The target is adenylate kinase from Streptococcus thermophilus, an enzyme that interconverts adenine nucleotides.

Target sequence: MNLLIMGLPGAGKGTQAAKIVEEFGVAHISTGDMFRAAMANQTEMGRLAKSFIDKGELVPDEVTNGIVKERLAESDIAEKGFLLDGYPRTIEQAHALDETLKALDIKLDGVINIEVNPESLVERLSGRFICRSCGSTYHKVFNPTKVEGTCDVCGGHEFFQREDDKPETVKRRLDVNIAQGEPIIAHYRELGLVSDIQGNQDIDDVFADVKKAIAAIK

The starting design is a 74-residue helical minibinder: LREHLEKKSHEQLVAYLSQLVYIFGGEEDYEAFDKQLAKVGWPDAGFYGVESLSREQLIFVVVNYAADIERMMQ

In silico complex, binder last:
């Protein structure tokens, strides 16, 4: 079973990815895991990536795409299948992935798209606050302090919200992500591969829909 | 790595840090990155606010984040 998982920041994509991996036994492939493995194993693309990183230079897309190709060519992928998470992030990377899969004789079975209303995401993402003294992170709803106004870790009483977490910044970030993801999703819709999952549900209800979509792929 | 970073402009340091977080940090979870920001005492900055950091502060954050990435490879 060979899958992509997609979704906006805060849609619960990471939680669902972990559940898919546990339930179906596929290899979970994140960009970080691919880079770390390639560099640790000193593969051709891993050595190139490490050379750019060690010099404080940006890693070229060709190296990123090469790391993906190296990872997908590994034997565990043929045995287990995969769930690809965080790649592709551009339409150019999606085309590179299509070429890689064709070259490796691998079929992409489906794209799991976790959808959440952007207004709901602004609400979720803008609830975080941080202890000014120790940096401990909280959420107004999902992870509040045990005593209002007092940090659970250090006992500090001053908190702040990062610029990243303010509603207008979250909205701009979501708008950028929507614009980036739209061509990618459209590409896979044209191929008939996309399953849209309502992400604005309890975690277990979202996963029930994910399992139903995966069962319908065949 | 530090030696190369000291040759970079402020803009180059911001771009480099942004790519590291993109590759290794995941879009939804800045927690490891936030721990490095807390160590340098500017909790108001956040990821999108890193442009307000000095070059020395950026170099510190980048070096420590890169060290965390290296540790994960072991």
């Amino acid at each position: 079973m060979n899958l992509l998982i997609m979704g906006l920041p805060g849609a619960g994509k990471g939680t669902q990815a972990a559940k898919i991996v546990e339930e179906f036994g596929v290899a979970h492939i994140s960009t970080g895991d691919m880079f770390r493995a390639a560099m640790a194993n000193q593969t051709e693309m891993g050595r190139l990536a490490k050379s750019f990183i060690d010099k404080g230079e940006l890693v070229p897309d060709e190296v990123t795409n090469g790391i993906v190709k190296e990872r997908l060519a590994e034997s565990d992928i043929a045995e287990k299948g995969f769930l690809l998470d965080g790649y592709p992030r551009t339409i150019e990377q999606a085309h590179a992935l299509d070429e890689t899969l064709k070259a490796l004789d691998i079929k992409l079975d489906g794209v799991i798209n976790i959808e959440v209303n952007p207004e709901s995401l602004v609400e979720r993402l803008s609830g975080r606050f941080i202890c000014r003294s120790c940096g401990s992170t909280y959420h107004k709803v999902f992870n509040p302090t045990k005593v209002e106004g007092t940090c659970d870790v250090c006992g500090g009483h001053e908190f702040f919200q990062r610029e990243d977490d303010k509603p207008e910044t979250v909205k701009r970030r979501l708008d950028v992500n929507i614009a980036q993801g739209e061509p990618i999703i459209a590409h896979y819709r044209e191929l008939g591969l996309v399953s849209d999952i309502q992400g604005n549900q309890d975690i277990d209800d979202v996963f029930a829909d994910v399992k139903k979509a995966i069962a319908a792929i065949k | 790595l530090r030696e190369h970073l000291e040759k970079k402009s402020h803009e180059q340091l911001v771009a480099y840090l942004s790519q590291l977080v993109y590759i290794f940090g995941g879009e939804e979870d800045y927690e490891a990155f936030d721990k490095q920001l807390a160590k340098v005492g500017w909790p108001d900055a956040g990821f999108y606010g890193v442009e307000s950091l000095s070059r020395e502060q950026l170099i510190f954050v980048v070096v420590n984040y890169a060290a965390d990435i290296e540790r994960m490879m072991q």

The site on the target includes a largely nonpolar patch (F35, M39, I53, L58 and V59), several arginines (among them R36, R89, R132 and R173) and the stretch from F160 to D164.

All structures and binding outcomes here are predictions, with no experiment behind them. Each round changes the binder and compares it with the baseline, the best design so far.

Problem 1. Would the F24D variant bind the target better or worse than the starting design?

Solution. Neither; predicted binding is about the same, so the baseline stays. Binder loop residue F24 touches target G32, F35, R36, M39 and I53, whereas aspartate makes only a backbone hydrogen bond to R36. The binder also shifts, which may offset the lost packing.

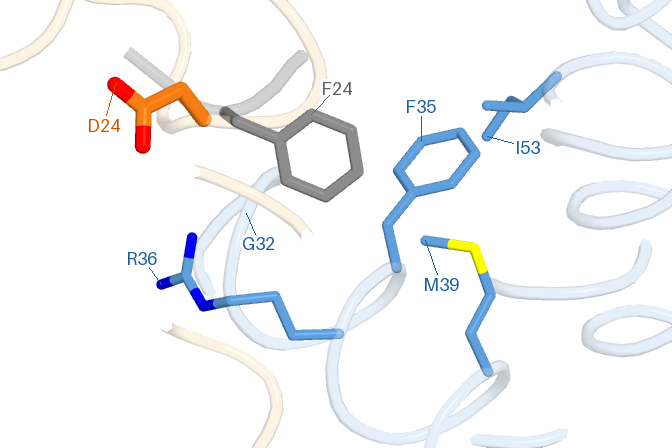
F24D beside target G32, F35, R36, M39 and I53, with the old side chain gray, the new one orange and target residues blue. Here and below, any dashes link polar atoms that lie close in one sampled model; only those that persist from model to model count as bonds in the text.

Problem 2. Does a variant with Y16F, G25D and D44E gain or lose affinity?

Solution. It gains predicted affinity and becomes the baseline. In the binder's second helix, F16 still lies against target I53, G56 and E57, without tyrosine's hydrogen bond. Binder loop position 25 makes no lasting contact before or after. Binder D44, also in a loop, only grazes target R162, but the longer E44 forms a salt bridge with target R132, touches F160 and bonds to E163 backbone to backbone. That is a plausible source of the gain, though no change is tested alone.

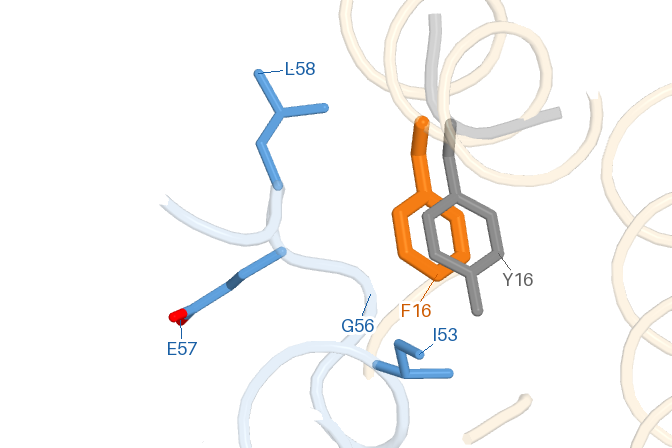
Y16F beside target I53, G56, E57 and L58.

Problem 3. Rank the H4Y, F16T and Y48N variant against the baseline: which binds more strongly?

Solution. The baseline is predicted to bind more strongly. Binder position 4 keeps touching target K55. The small T16 hydrogen-bonds to target G56 but gives up I53 and E57, while N48, in the binder's fourth helix, loses packing against target D164 and T169. The pose shifts, and removing two interface rings may explain the decline.

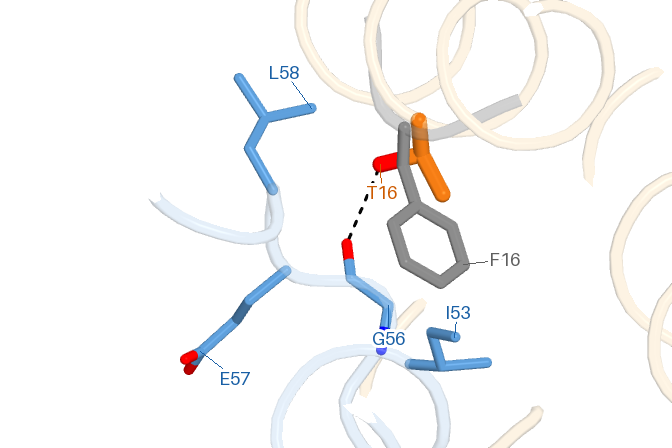
F16T beside target I53, G56, E57 and L58.

Problem 4. Would H4K bind better or worse than the baseline?

Solution. Neither; modelled binding is about the same, and H4 stays. In the binder's first helix, histidine and lysine both rest against target K55, suggesting that this contact needs no ring.

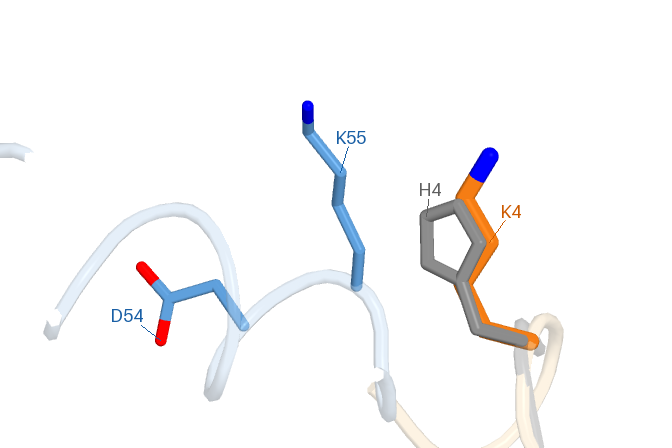
H4K near target D54 and K55.

Problem 5. Does Q19M gain or lose affinity?

Solution. Neither; predicted affinity is essentially unchanged, and Q19 stays. Methionine preserves the second helix's packing against target L58 and V59 but loses the hydrogen bond to the V59 backbone. Packing may matter more here than that bond.

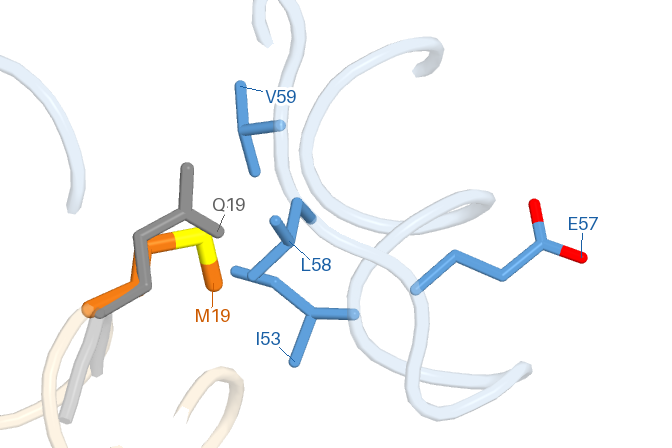
Q19M near target I53, E57, L58 and V59.

Problem 6. Which binds more strongly, the baseline or a variant with A15V, F24I and Y48R?

Solution. The baseline, by a wide predicted margin. V15, in the binder's second helix, meets target L58 more fully than alanine does, but I24 loses the ring's packing against target F35, R36 and I53. Binder R48 loses target T169 and the hydrogen bond to D164, and brings positive charge close to target R173. Repulsion and lost packing may both contribute.

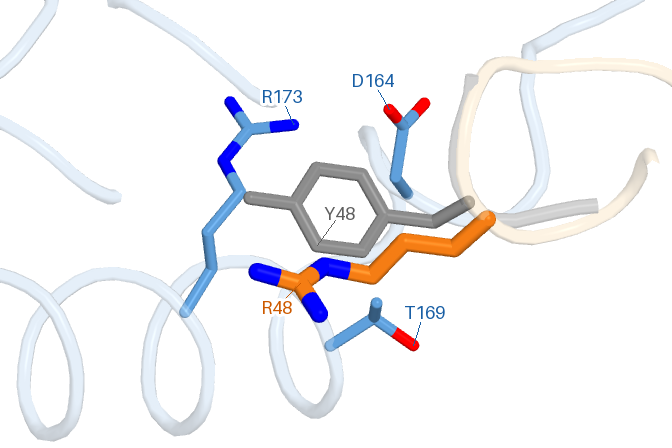
Y48R beside target D164, T169 and R173.

Problem 7. Would F16Y bind better or worse than the baseline?

Solution. Neither; the prediction is about the same, and F16 stays. The restored hydroxyl bonds to the backbone of target I53, but the pose shifts and binder L20 and F24 lose touch with that residue. Either ring seems acceptable, which suggests that round 2's gain comes from its other changes.

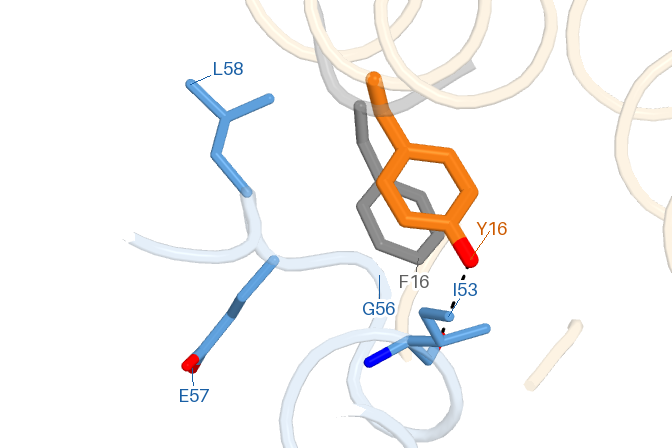
F16Y beside target I53, G56, E57 and L58.

Problem 8. Does combining W42Y and F47V raise or lower affinity?

Solution. It raises computed affinity, and both changes carry forward. Binder loop position 42 has no persistent target contact with either ring, and position 47, in the fourth helix, loses a backbone hydrogen bond to target D164. These contacts do not explain the gain. It may be indirect, since binder D25 and D29 now form salt bridges with target R89 and R36, respectively.

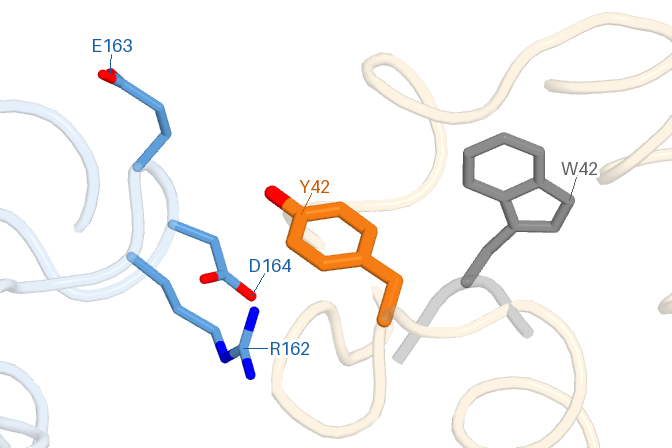
W42Y near target R162, E163 and D164.

Problem 9. Rank the Y22E, S52K and A66I variant against the baseline: which is stronger?

Solution. The variant appears slightly stronger in the prediction and becomes the baseline. In the binder's second helix, E22 keeps tyrosine's contact with target R89 and adds a salt bridge. Two previously unengaged binder positions join in: K52, in the fourth helix, pairs with target E163, and I66, in the fifth, meets target I53. The salt bridges from binder D25 and D29 disappear, perhaps limiting the gain.

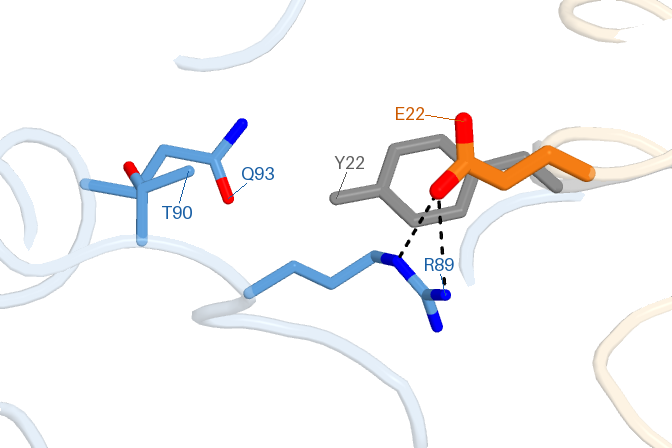
Y22E beside target R89, T90 and Q93.

Problem 10. Would a variant with Q19V, E44D and M72Y bind better or worse?

Solution. Its predicted binding is far worse than the baseline's. The short, branched V19 reaches target L58 but no longer V59. In the binder's fifth helix, Y72 loses methionine's contact with target R36. Binder D44 keeps the contacts of E44, so the other two changes are likelier causes, though neither is isolated.

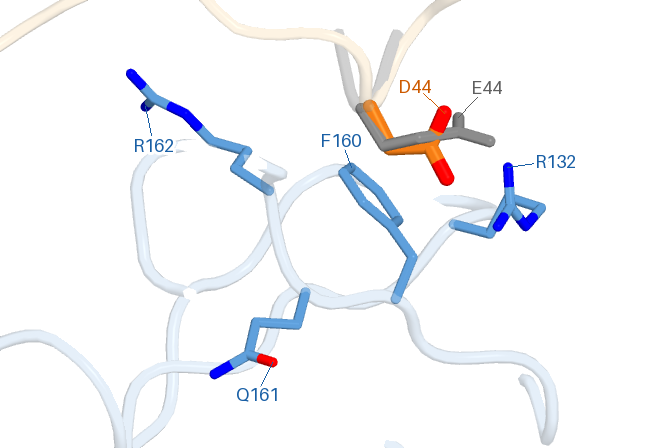
E44D near target R132, F160, Q161 and R162.

Problem 11. Does D34E gain or lose affinity?

Solution. It gains predicted affinity and becomes the baseline. Either acid links the binder's third helix to target R162 by a salt bridge. Glutamate's extra reach may let the binder settle better elsewhere: its I23 now touches target V59, and its D25 hydrogen-bonds to target T31 and G32.

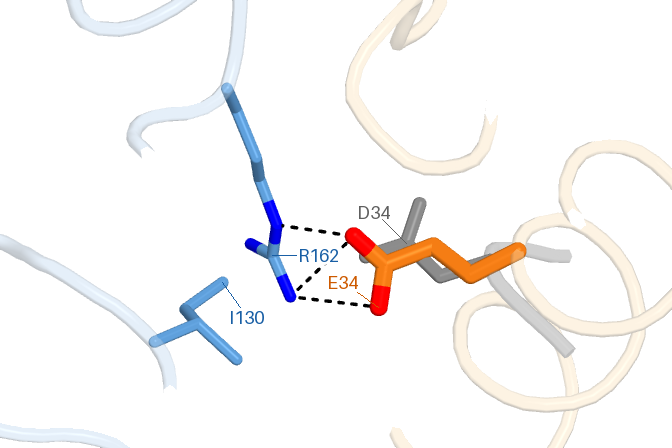
D34E beside target I130 and R162.

Problem 12. Which binds more strongly, Y42R or the baseline?

Solution. Neither; they look equivalent in the model, and Y42 stays. In this baseline, binder Y42 touches and hydrogen-bonds to target E163. Arginine holds no stable contact, so that interaction seems dispensable.

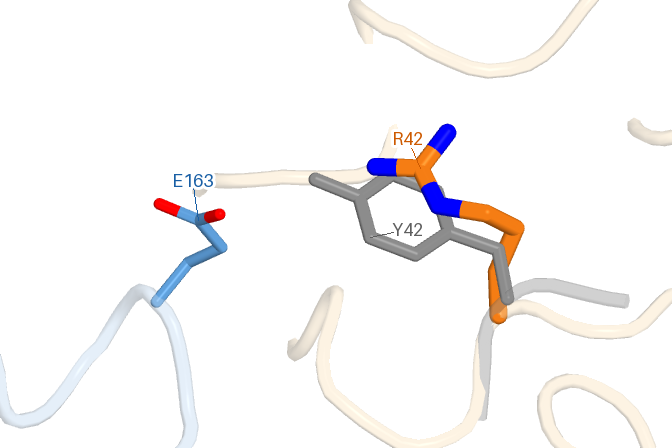
Y42R near target E163.

Problem 13. Would F24Y with Y42F bind better or worse than the baseline?

Solution. Far worse, according to the prediction. Binder Y24 keeps target R36 and M39 but loses F35 and I53, and binder F42 loses target E163. Binder D25 also loses its hydrogen bonds to target T31 and G32. The added hydroxyl at position 24 may displace this loop, but the two changes cannot be separated.

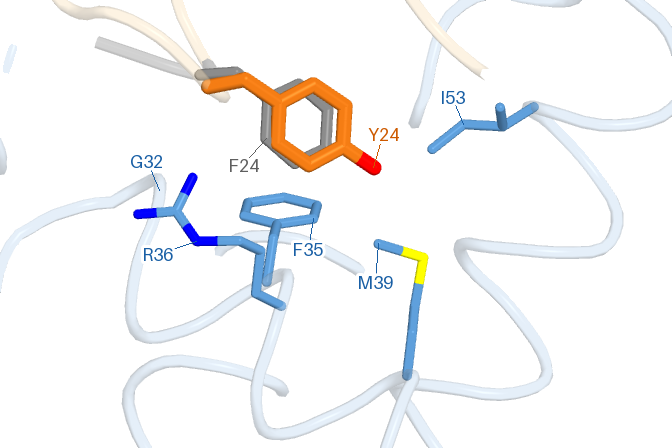
F24Y beside target G32, F35, R36, M39 and I53.

Problem 14. Does Y42I gain or lose affinity?

Solution. It loses predicted affinity and is dropped. Isoleucine gives up target E163, but so does arginine at no cost. The difference may lie farther away, where binder I23 loses target V59 and binder D25 loses its bonds to target T31 and G32.

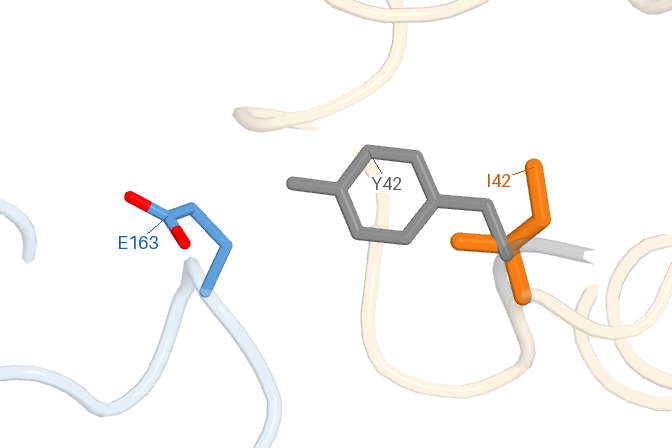
Y42I near target E163.

Problem 15. Rank D25R against the baseline: which binds more strongly?

Solution. The baseline is expected to bind more strongly. Binder D25 hydrogen-bonds to target T31 and the G32 backbone and forms a salt bridge with R89. Arginine forfeits these bonds and lies against target R89, where the like charges probably repel.

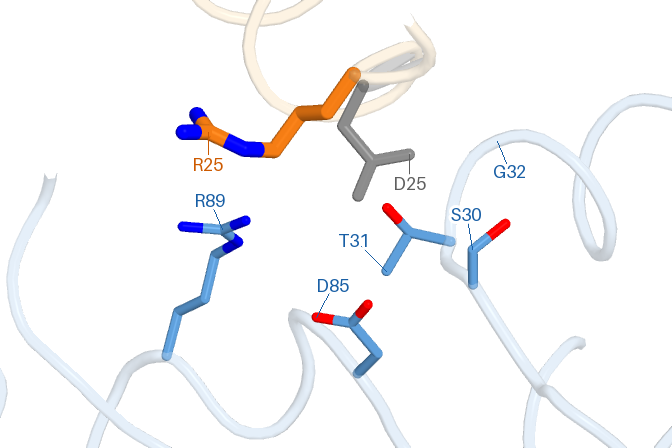
D25R beside target S30, T31, G32, D85 and R89.

The best design overall comes from round 11 and is predicted to bind far better than the start, with a confidently modelled interface. It carries Y16F, Y22E, G25D, D34E, W42Y, D44E, F47V, S52K and A66I.

Final sequence: LREHLEKKSHEQLVAFLSQLVEIFDGEEDYEAFEKQLAKVGYPEAGVYGVEKLSREQLIFVVVNYIADIERMMQ

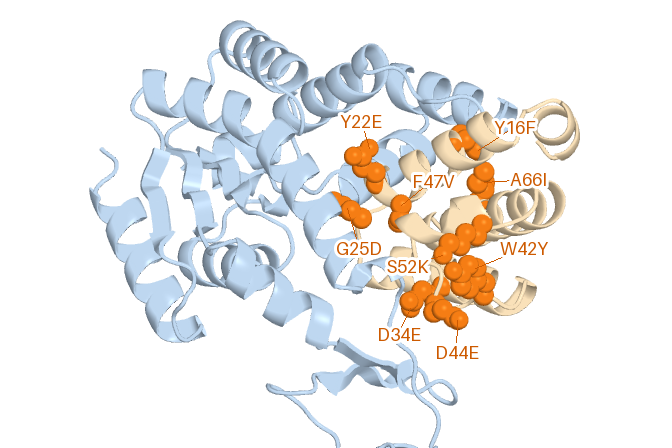
The final complex, with the target pale blue, the binder pale orange and side chains that differ from the start as orange spheres.

Against this target, the predictions favor acidic side chains facing its arginines: binder E22 and D25 at target R89, D29 at target R36, E34 at target R162 and E44 at target R132. Single changes support glutamate over aspartate at binder position 34, and aspartate over arginine at 25.

They also favor covering the nonpolar patch, with either phenylalanine or tyrosine at binder position 16, glutamine or methionine at 19 to reach target V59, and hydrophobic residues at 23, 24, 66 and 73, although aspartate at 24 is tolerated in the starting design. Binder Y48 supplies a ring against target D164, T169 and R173.

The predictions disfavor arginine beside target R89 and isoleucine at binder position 42. With less certainty, because these changes come in groups, they also argue against threonine at binder position 16, valine at 19, isoleucine or tyrosine at 24, asparagine or arginine at 48, and tyrosine at 72.